Designing a minibinder for phosphoribosyl-ATP pyrophosphatase

The target is bacterial phosphoribosyl-ATP pyrophosphatase: MLSDLYEEIKLRKTQPKEGSYTNYLFEKGLDKILKKVGEETTEVVIAAKNNNEELISEITDLTYHLLVLLAEKDIPLEDIKQELQSREGKLSKTSDRKEINDL

The starting minibinder is: SSSSSDLDDAMKKAIIELFGELAPITDIILRKIVKQDPGNPKLKKIAKDIIELVPKNYKALKEILSDNQ

A model of the two together, with the target as the first chain:
Amino acid sequence: MLSDLYEEIKLRKTQPKEGSYTNYLFEKGLDKILKKVGEETTEVVIAAKNNNEELISEITDLTYHLLVLLAEKDIPLEDIKQELQSREGKLSKTSDRKEINDL
Amino acid sequence: SSSSSDLDDAMKKAIIELFGELAPITDIILRKIVKQDPGNPKLKKIAKDIIELVPKNYKALKEILSDNQ
């Protein structure tokens, strides 16, 4: 499911389509895609106050925009999978992560 | 086809779990992107803002969808 969607998104990068929202995002570039990711995480919270159908729609949009972000930076989905596995069984989660300044 | 409250509760739990999985994925992606372009302070600020926002949104999501109190 997610890997199929990611391959479709990457295909839009190499085979653009007129009127494609995915191509619009790639044309606008990284700043726009990042702003969409930030917005969608907030829209999930807002939709949770409204109804479950909007909530599902918004978390799907978040997932989609994250995959667009991966494709924009040419990050293989396998790299994300491996990093998640390396965190599995460890107690270093959000609060124990290195500070963003160490990036 | 009118659903039940049990289905709504199961759906809410699934969304909390999905967002809880997407949060570390978002963190991973943003940290990799900043490392790829380390001399870009605008990128670093945007990424930092999102990295800090997502856990707050996850906490808020869980509070709203608990709906029990």

All structures and binding outcomes here are computed predictions, and experiments might show something different.

1. The binder's Asp27, in its first helix, forms a salt bridge with target Arg87. Is binding better after Asp27Glu, or not? Not better: it is predicted to be worse. The charge is preserved on a longer side chain, but the candidate has no reliable pose to explain the loss. The starting design remains the parent, the best design so far.

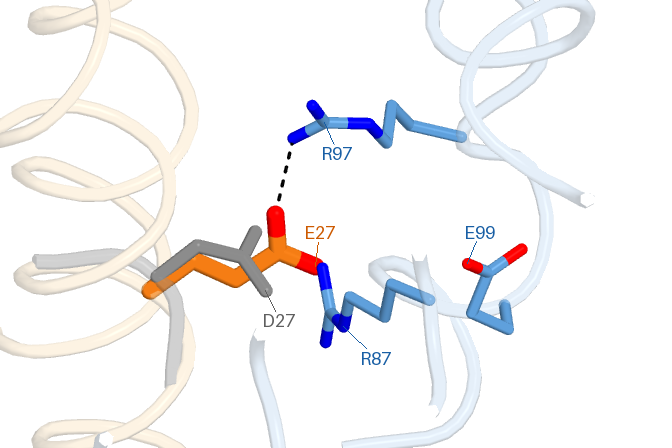
Asp27Glu near target Arg87, Arg97 and Glu99, with the old side chain gray, the new one orange and target residues blue. These views use one predicted model apiece and draw its polar contacts as dashes; a bond that most other predictions lack is treated as absent in the text.

2. In the binder's second helix, Ile46 rests against target Leu34. Does Ile46Met make a better, worse or equivalent binder? A better one, by prediction. Methionine keeps that contact and adds target Asp31, perhaps because its flexible chain reaches farther. This candidate becomes the parent.

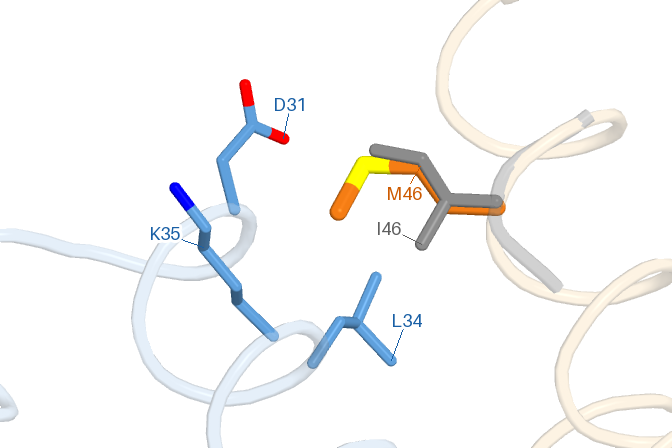
Ile46Met with target Asp31, Leu34 and Lys35.

3. The new parent's Asp27 still pairs with target Arg87. How would you describe the impact of Asp27Glu now? Strongly negative, the prediction says. The salt bridge survives, while binder Leu65 loses target Ala48. These contacts hardly explain so large a drop.

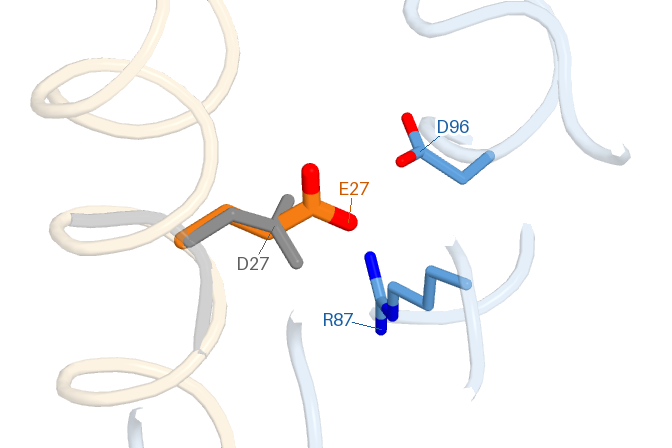
Asp27Glu with target Arg87 and Asp96.

4. Binder Ile25 touches target Ile80 and Leu84, while binder Lys44 lies against target Leu103 and hydrogen-bonds to its backbone. Is binding better after Ile25Met+Lys44Gln? No, it is predicted to be far worse. Methionine keeps only target Ile80, glutamine makes no lasting contact, and binder Phe19, Leu22 and Arg31 also shed contacts. Either change could be responsible.

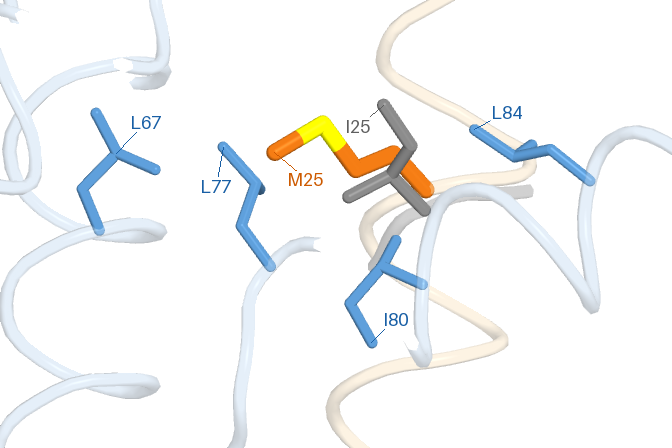
Ile25Met with target Leu67, Leu77, Ile80 and Leu84.

5. Near the binder's C-terminus, Leu65 meets target Ala48 and Leu55. Is Leu65Met better, worse or equivalent? Much worse, as modelled. Methionine retains only target Leu55, and binder Phe19 and Leu22 lose some packing despite gains elsewhere. Leucine's branched shape may help seat the helices.

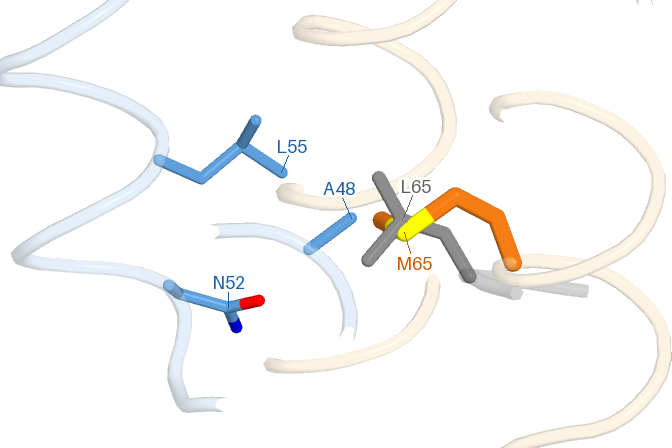
Leu65Met with target Ala48, Asn52 and Leu55.

6. Binder Pro24 touches target Leu84, and binder Lys44 holds target Leu103. What impact does Pro24Leu+Lys44Arg have? A positive one is predicted. Leucine adds target Arg87, while arginine stays against target Leu103 without the hydrogen bond. Leucine's larger surface and greater liking for helices may help, though neither change is tested alone. Both carry forward.

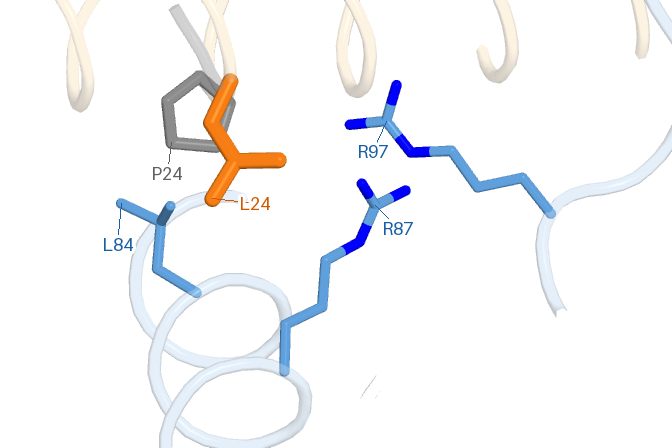
Pro24Leu with target Leu84, Arg87 and Arg97.

7. Binder Ile50 sits against target Leu34 and Gly38. Does Ile50Val improve binding, or not? It does not: predicted binding is far worse. Valine, one carbon smaller, keeps target Gly38 but loses Leu34, suggesting that reaching this hydrophobic side chain matters.

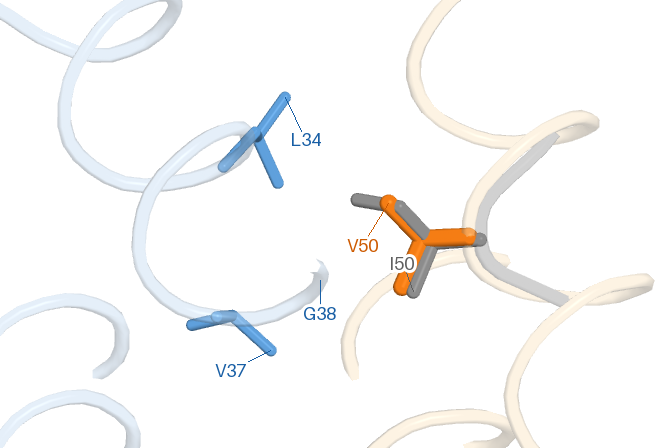
Ile50Val with target Leu34, Val37 and Gly38.

8. Binder Glu21 has no regular target partner, while its neighbor Leu22 contacts target Leu62 and Leu66. Is Glu21Thr+Leu22Met a better, worse or equivalent binder? A far worse one, by prediction. Threonine stays unengaged, and methionine trades target Leu62 for Thr63. The shifted packing or threonine's poor fit to a helix could be the cost.

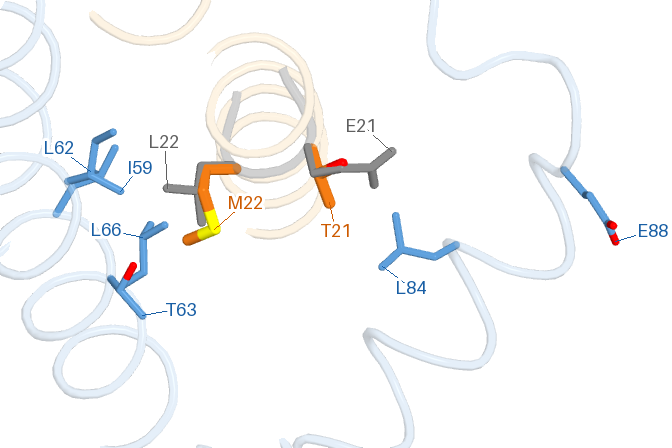
Glu21Thr+Leu22Met with target Leu62, Thr63, Leu66 and Glu88.

9. With binder Glu21 still free and Leu22 still on the target's leucines, how does Glu21Lys+Leu22Ala affect binding? Negatively, as computed. Lysine gains a salt bridge to target Glu88, but alanine only grazes target Leu62, Thr63 and Leu66. The new charge pair may not repay the lost bulk.

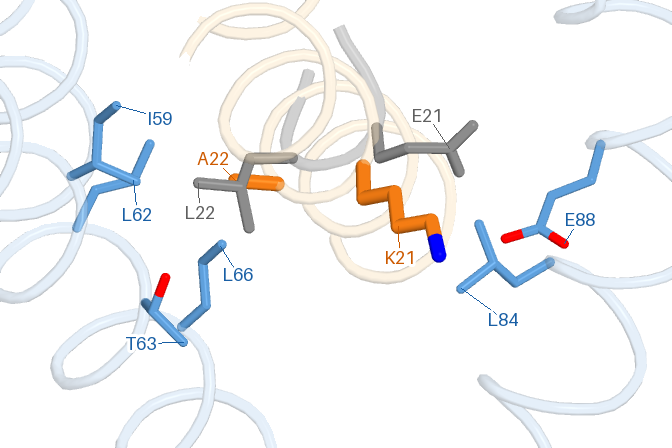
Glu21Lys+Leu22Ala with target Leu62, Thr63, Leu66 and Glu88.

10. Binder Leu22 touches target Leu62 and Leu66, and binder Leu61 touches target Val44. Is binding better after Leu22Lys+Leu61Lys? No, it is predicted to be much worse, and no dependable pose emerges. Burying a charge against hydrophobic residues could be costly, but this candidate cannot tell us which position objects.

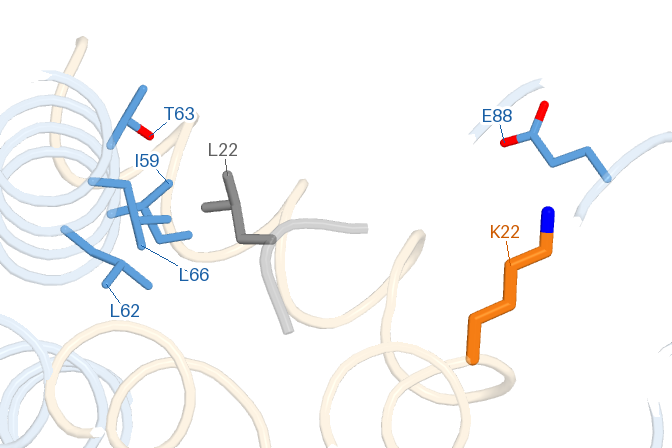
Leu22Lys, laid onto the parent's pose, with target Ile59, Leu62, Thr63 and Leu66.

11. Return to binder Ile50, on target Leu34 and Gly38. Is Ile50Leu better, worse or equivalent? About equivalent in prediction, so the parent stays. Leucine keeps target Leu34 and gives up Gly38, the reverse of valine, which points to Leu34 as the more valuable contact.

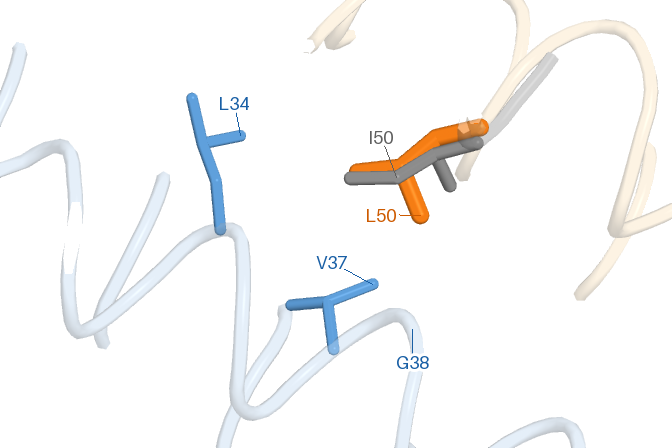
Ile50Leu with target Leu34, Val37 and Gly38.

12. The parent's Leu65 now leans on target Leu55 alone. What is the impact of Leu65Val? Negative, according to the prediction. Valine makes no persistent target contact and is probably too short. Together with the methionine result, this suggests that both reach and shape count here.

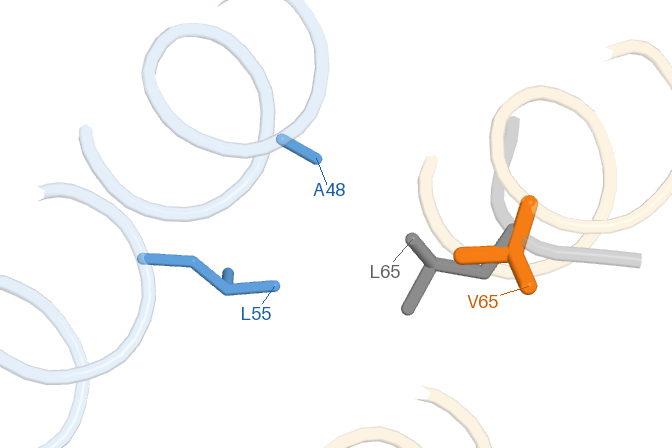
Leu65Val with target Ala48 and Leu55.

13. Pro55, in the binder's second helix, has no consistent target contact. Is binding better after Pro55Lys, or not? Better, yes, as modelled. Lysine lies against target Ile100, presumably through its hydrocarbon stem, and removing proline may also steady the helix. This candidate becomes the parent.

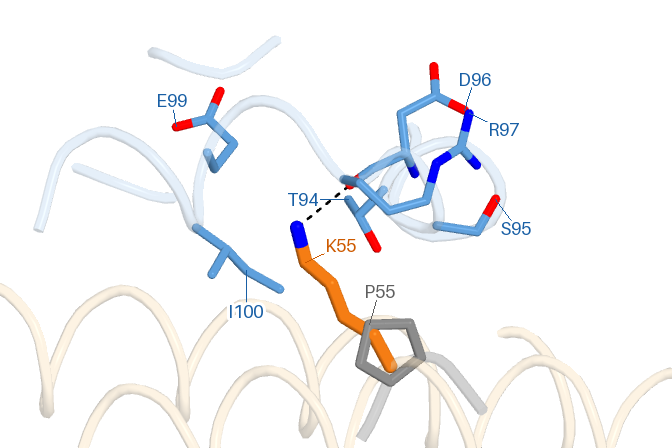
Pro55Lys with target Asp96, Arg97, Glu99 and Ile100.

14. Binder Leu43 brushes target Leu30 and Leu34, and binder Tyr58 just reaches target Thr94. Is Leu43Phe+Tyr58Asn better, worse or equivalent? Far worse, by prediction. Phenylalanine engages target Leu30 and Asp31, asparagine finds no partner, and binder Leu22 loses target Leu66. The new ring may displace the binder, or asparagine may weaken its helix.

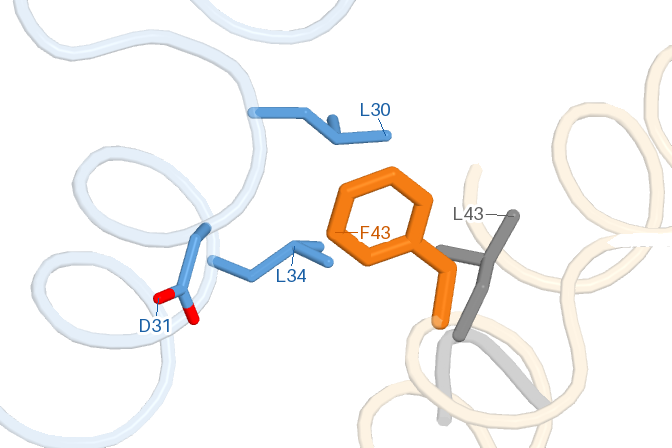
Leu43Phe with target Leu30, Asp31 and Leu34.

15. Binder Leu22 rests on target Leu62 and Leu66, and binder Asp27 pairs with target Arg87. How would you describe the impact of Leu22Lys+Asp27Glu? Positive, the prediction says, and both changes carry forward. Lysine contacts target Thr63, glutamate has no stable partner, and binder Met11 and Ile15 gain contacts around target Asn52. Since Asp27Glu alone hurt earlier parents, the benefit may come from lysine or from the pair reseating the helix. Leu61Lys now looks the likelier culprit in candidate 10.

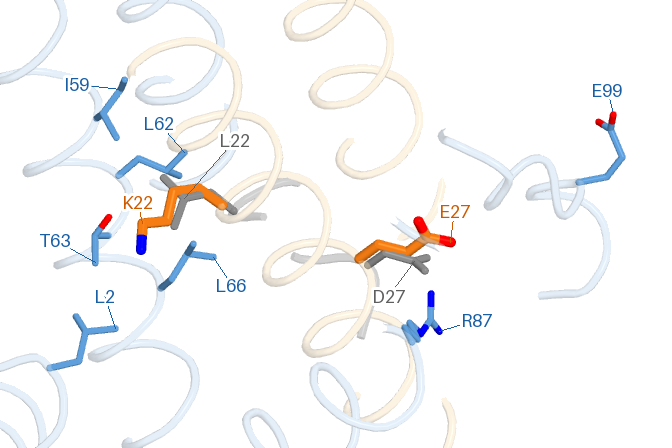
Leu22Lys+Asp27Glu with target Leu62, Thr63, Leu66 and Arg87.

16. Binder Arg31 forms a salt bridge with target Asp102 and touches target Leu103, while binder Val54 meets target Thr41. Is binding better after Arg31Lys+Val54Leu? No, it is predicted to be far worse. Lysine loses arginine's partners, while leucine stays on target Thr41. Arginine's broad charged tip may be needed, although crowding by leucine is also possible.

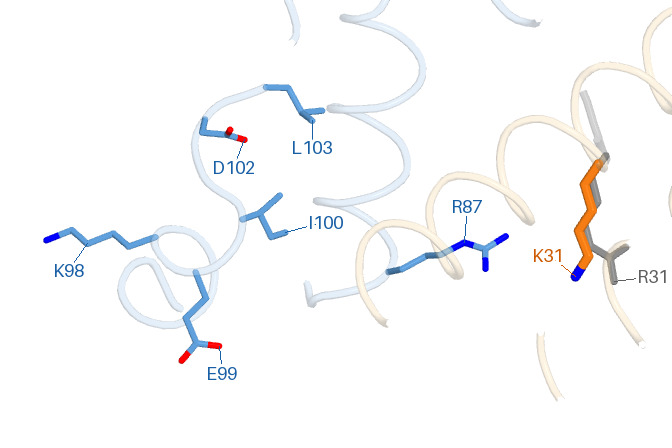
Arg31Lys with target Ile100, Asp102 and Leu103.

17. Binder Ile15 contacts target Asn52, Leu55 and Ile56, and binder Ile29 nestles among target Leu66, Leu69, Leu70 and Ile80. Is Ile15Val+Ile29Ala better, worse or equivalent? Roughly equivalent, as computed, so the parent stays. Valine keeps only target Leu55, and alanine skims its pocket. New contacts may compensate, including a hydrogen bond from binder Gln36 to the backbone of target Lys73.

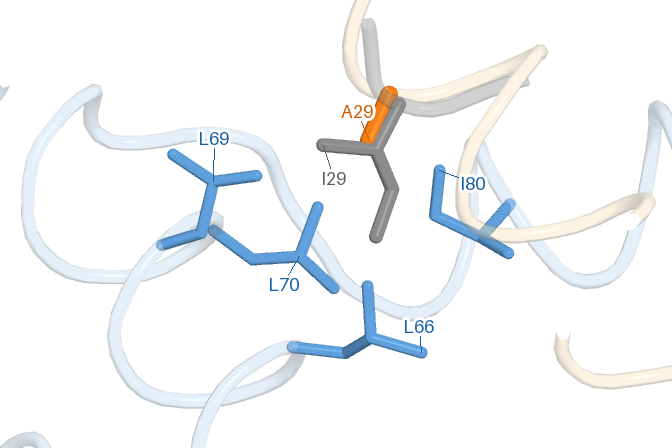
Ile29Ala with target Leu66, Leu69, Leu70 and Ile80.

The best design is candidate 15, which carries Leu22Lys+Pro24Leu+Asp27Glu+Lys44Arg+Ile46Met+Pro55Lys and is predicted to bind far better than the start.

Its sequence is: SSSSSDLDDAMKKAIIELFGEKALITEIILRKIVKQDPGNPKLRKMAKDIIELVKKNYKALKEILSDNQ

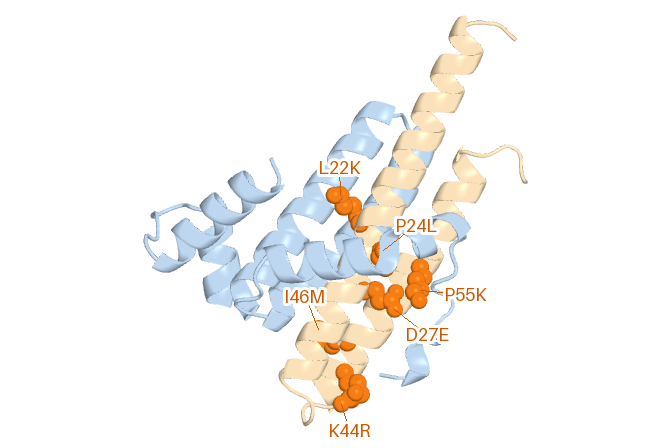
The final complex, with the target pale blue, the binder pale orange and side chains that differ from the start as orange spheres.

The predictions favor a broad hydrophobic face against this target's helices. On the binder's first helix, Ile15, Leu18 and Phe19 cover the area around target Leu55 and Ile59, while Leu24, Ile25, Ile28 and Ile29 gather around target Ile80 and Leu84. Smaller side chains at binder positions 15 and 29 are tolerated together. The second helix does best with methionine at 46, isoleucine or leucine at 50 to reach target Leu34, and leucine at 65 for target Leu55.

Among polar residues, the favored design uses Lys55 in place of proline, and Lys22 in company with Glu27. It keeps salt bridges from Arg31 to target Asp102 and from Lys42 to target Asp31, plus hydrogen bonds from Asn57 to target Thr41 and Thr42, though binder positions 42 and 57 are never varied.

In the binder, the predictions argue against valine at 50, valine or methionine at 65, and Asp27Glu alone. Paired changes suggest, less firmly, avoiding a charge at 61, alanine or methionine at 22, and lysine at 31.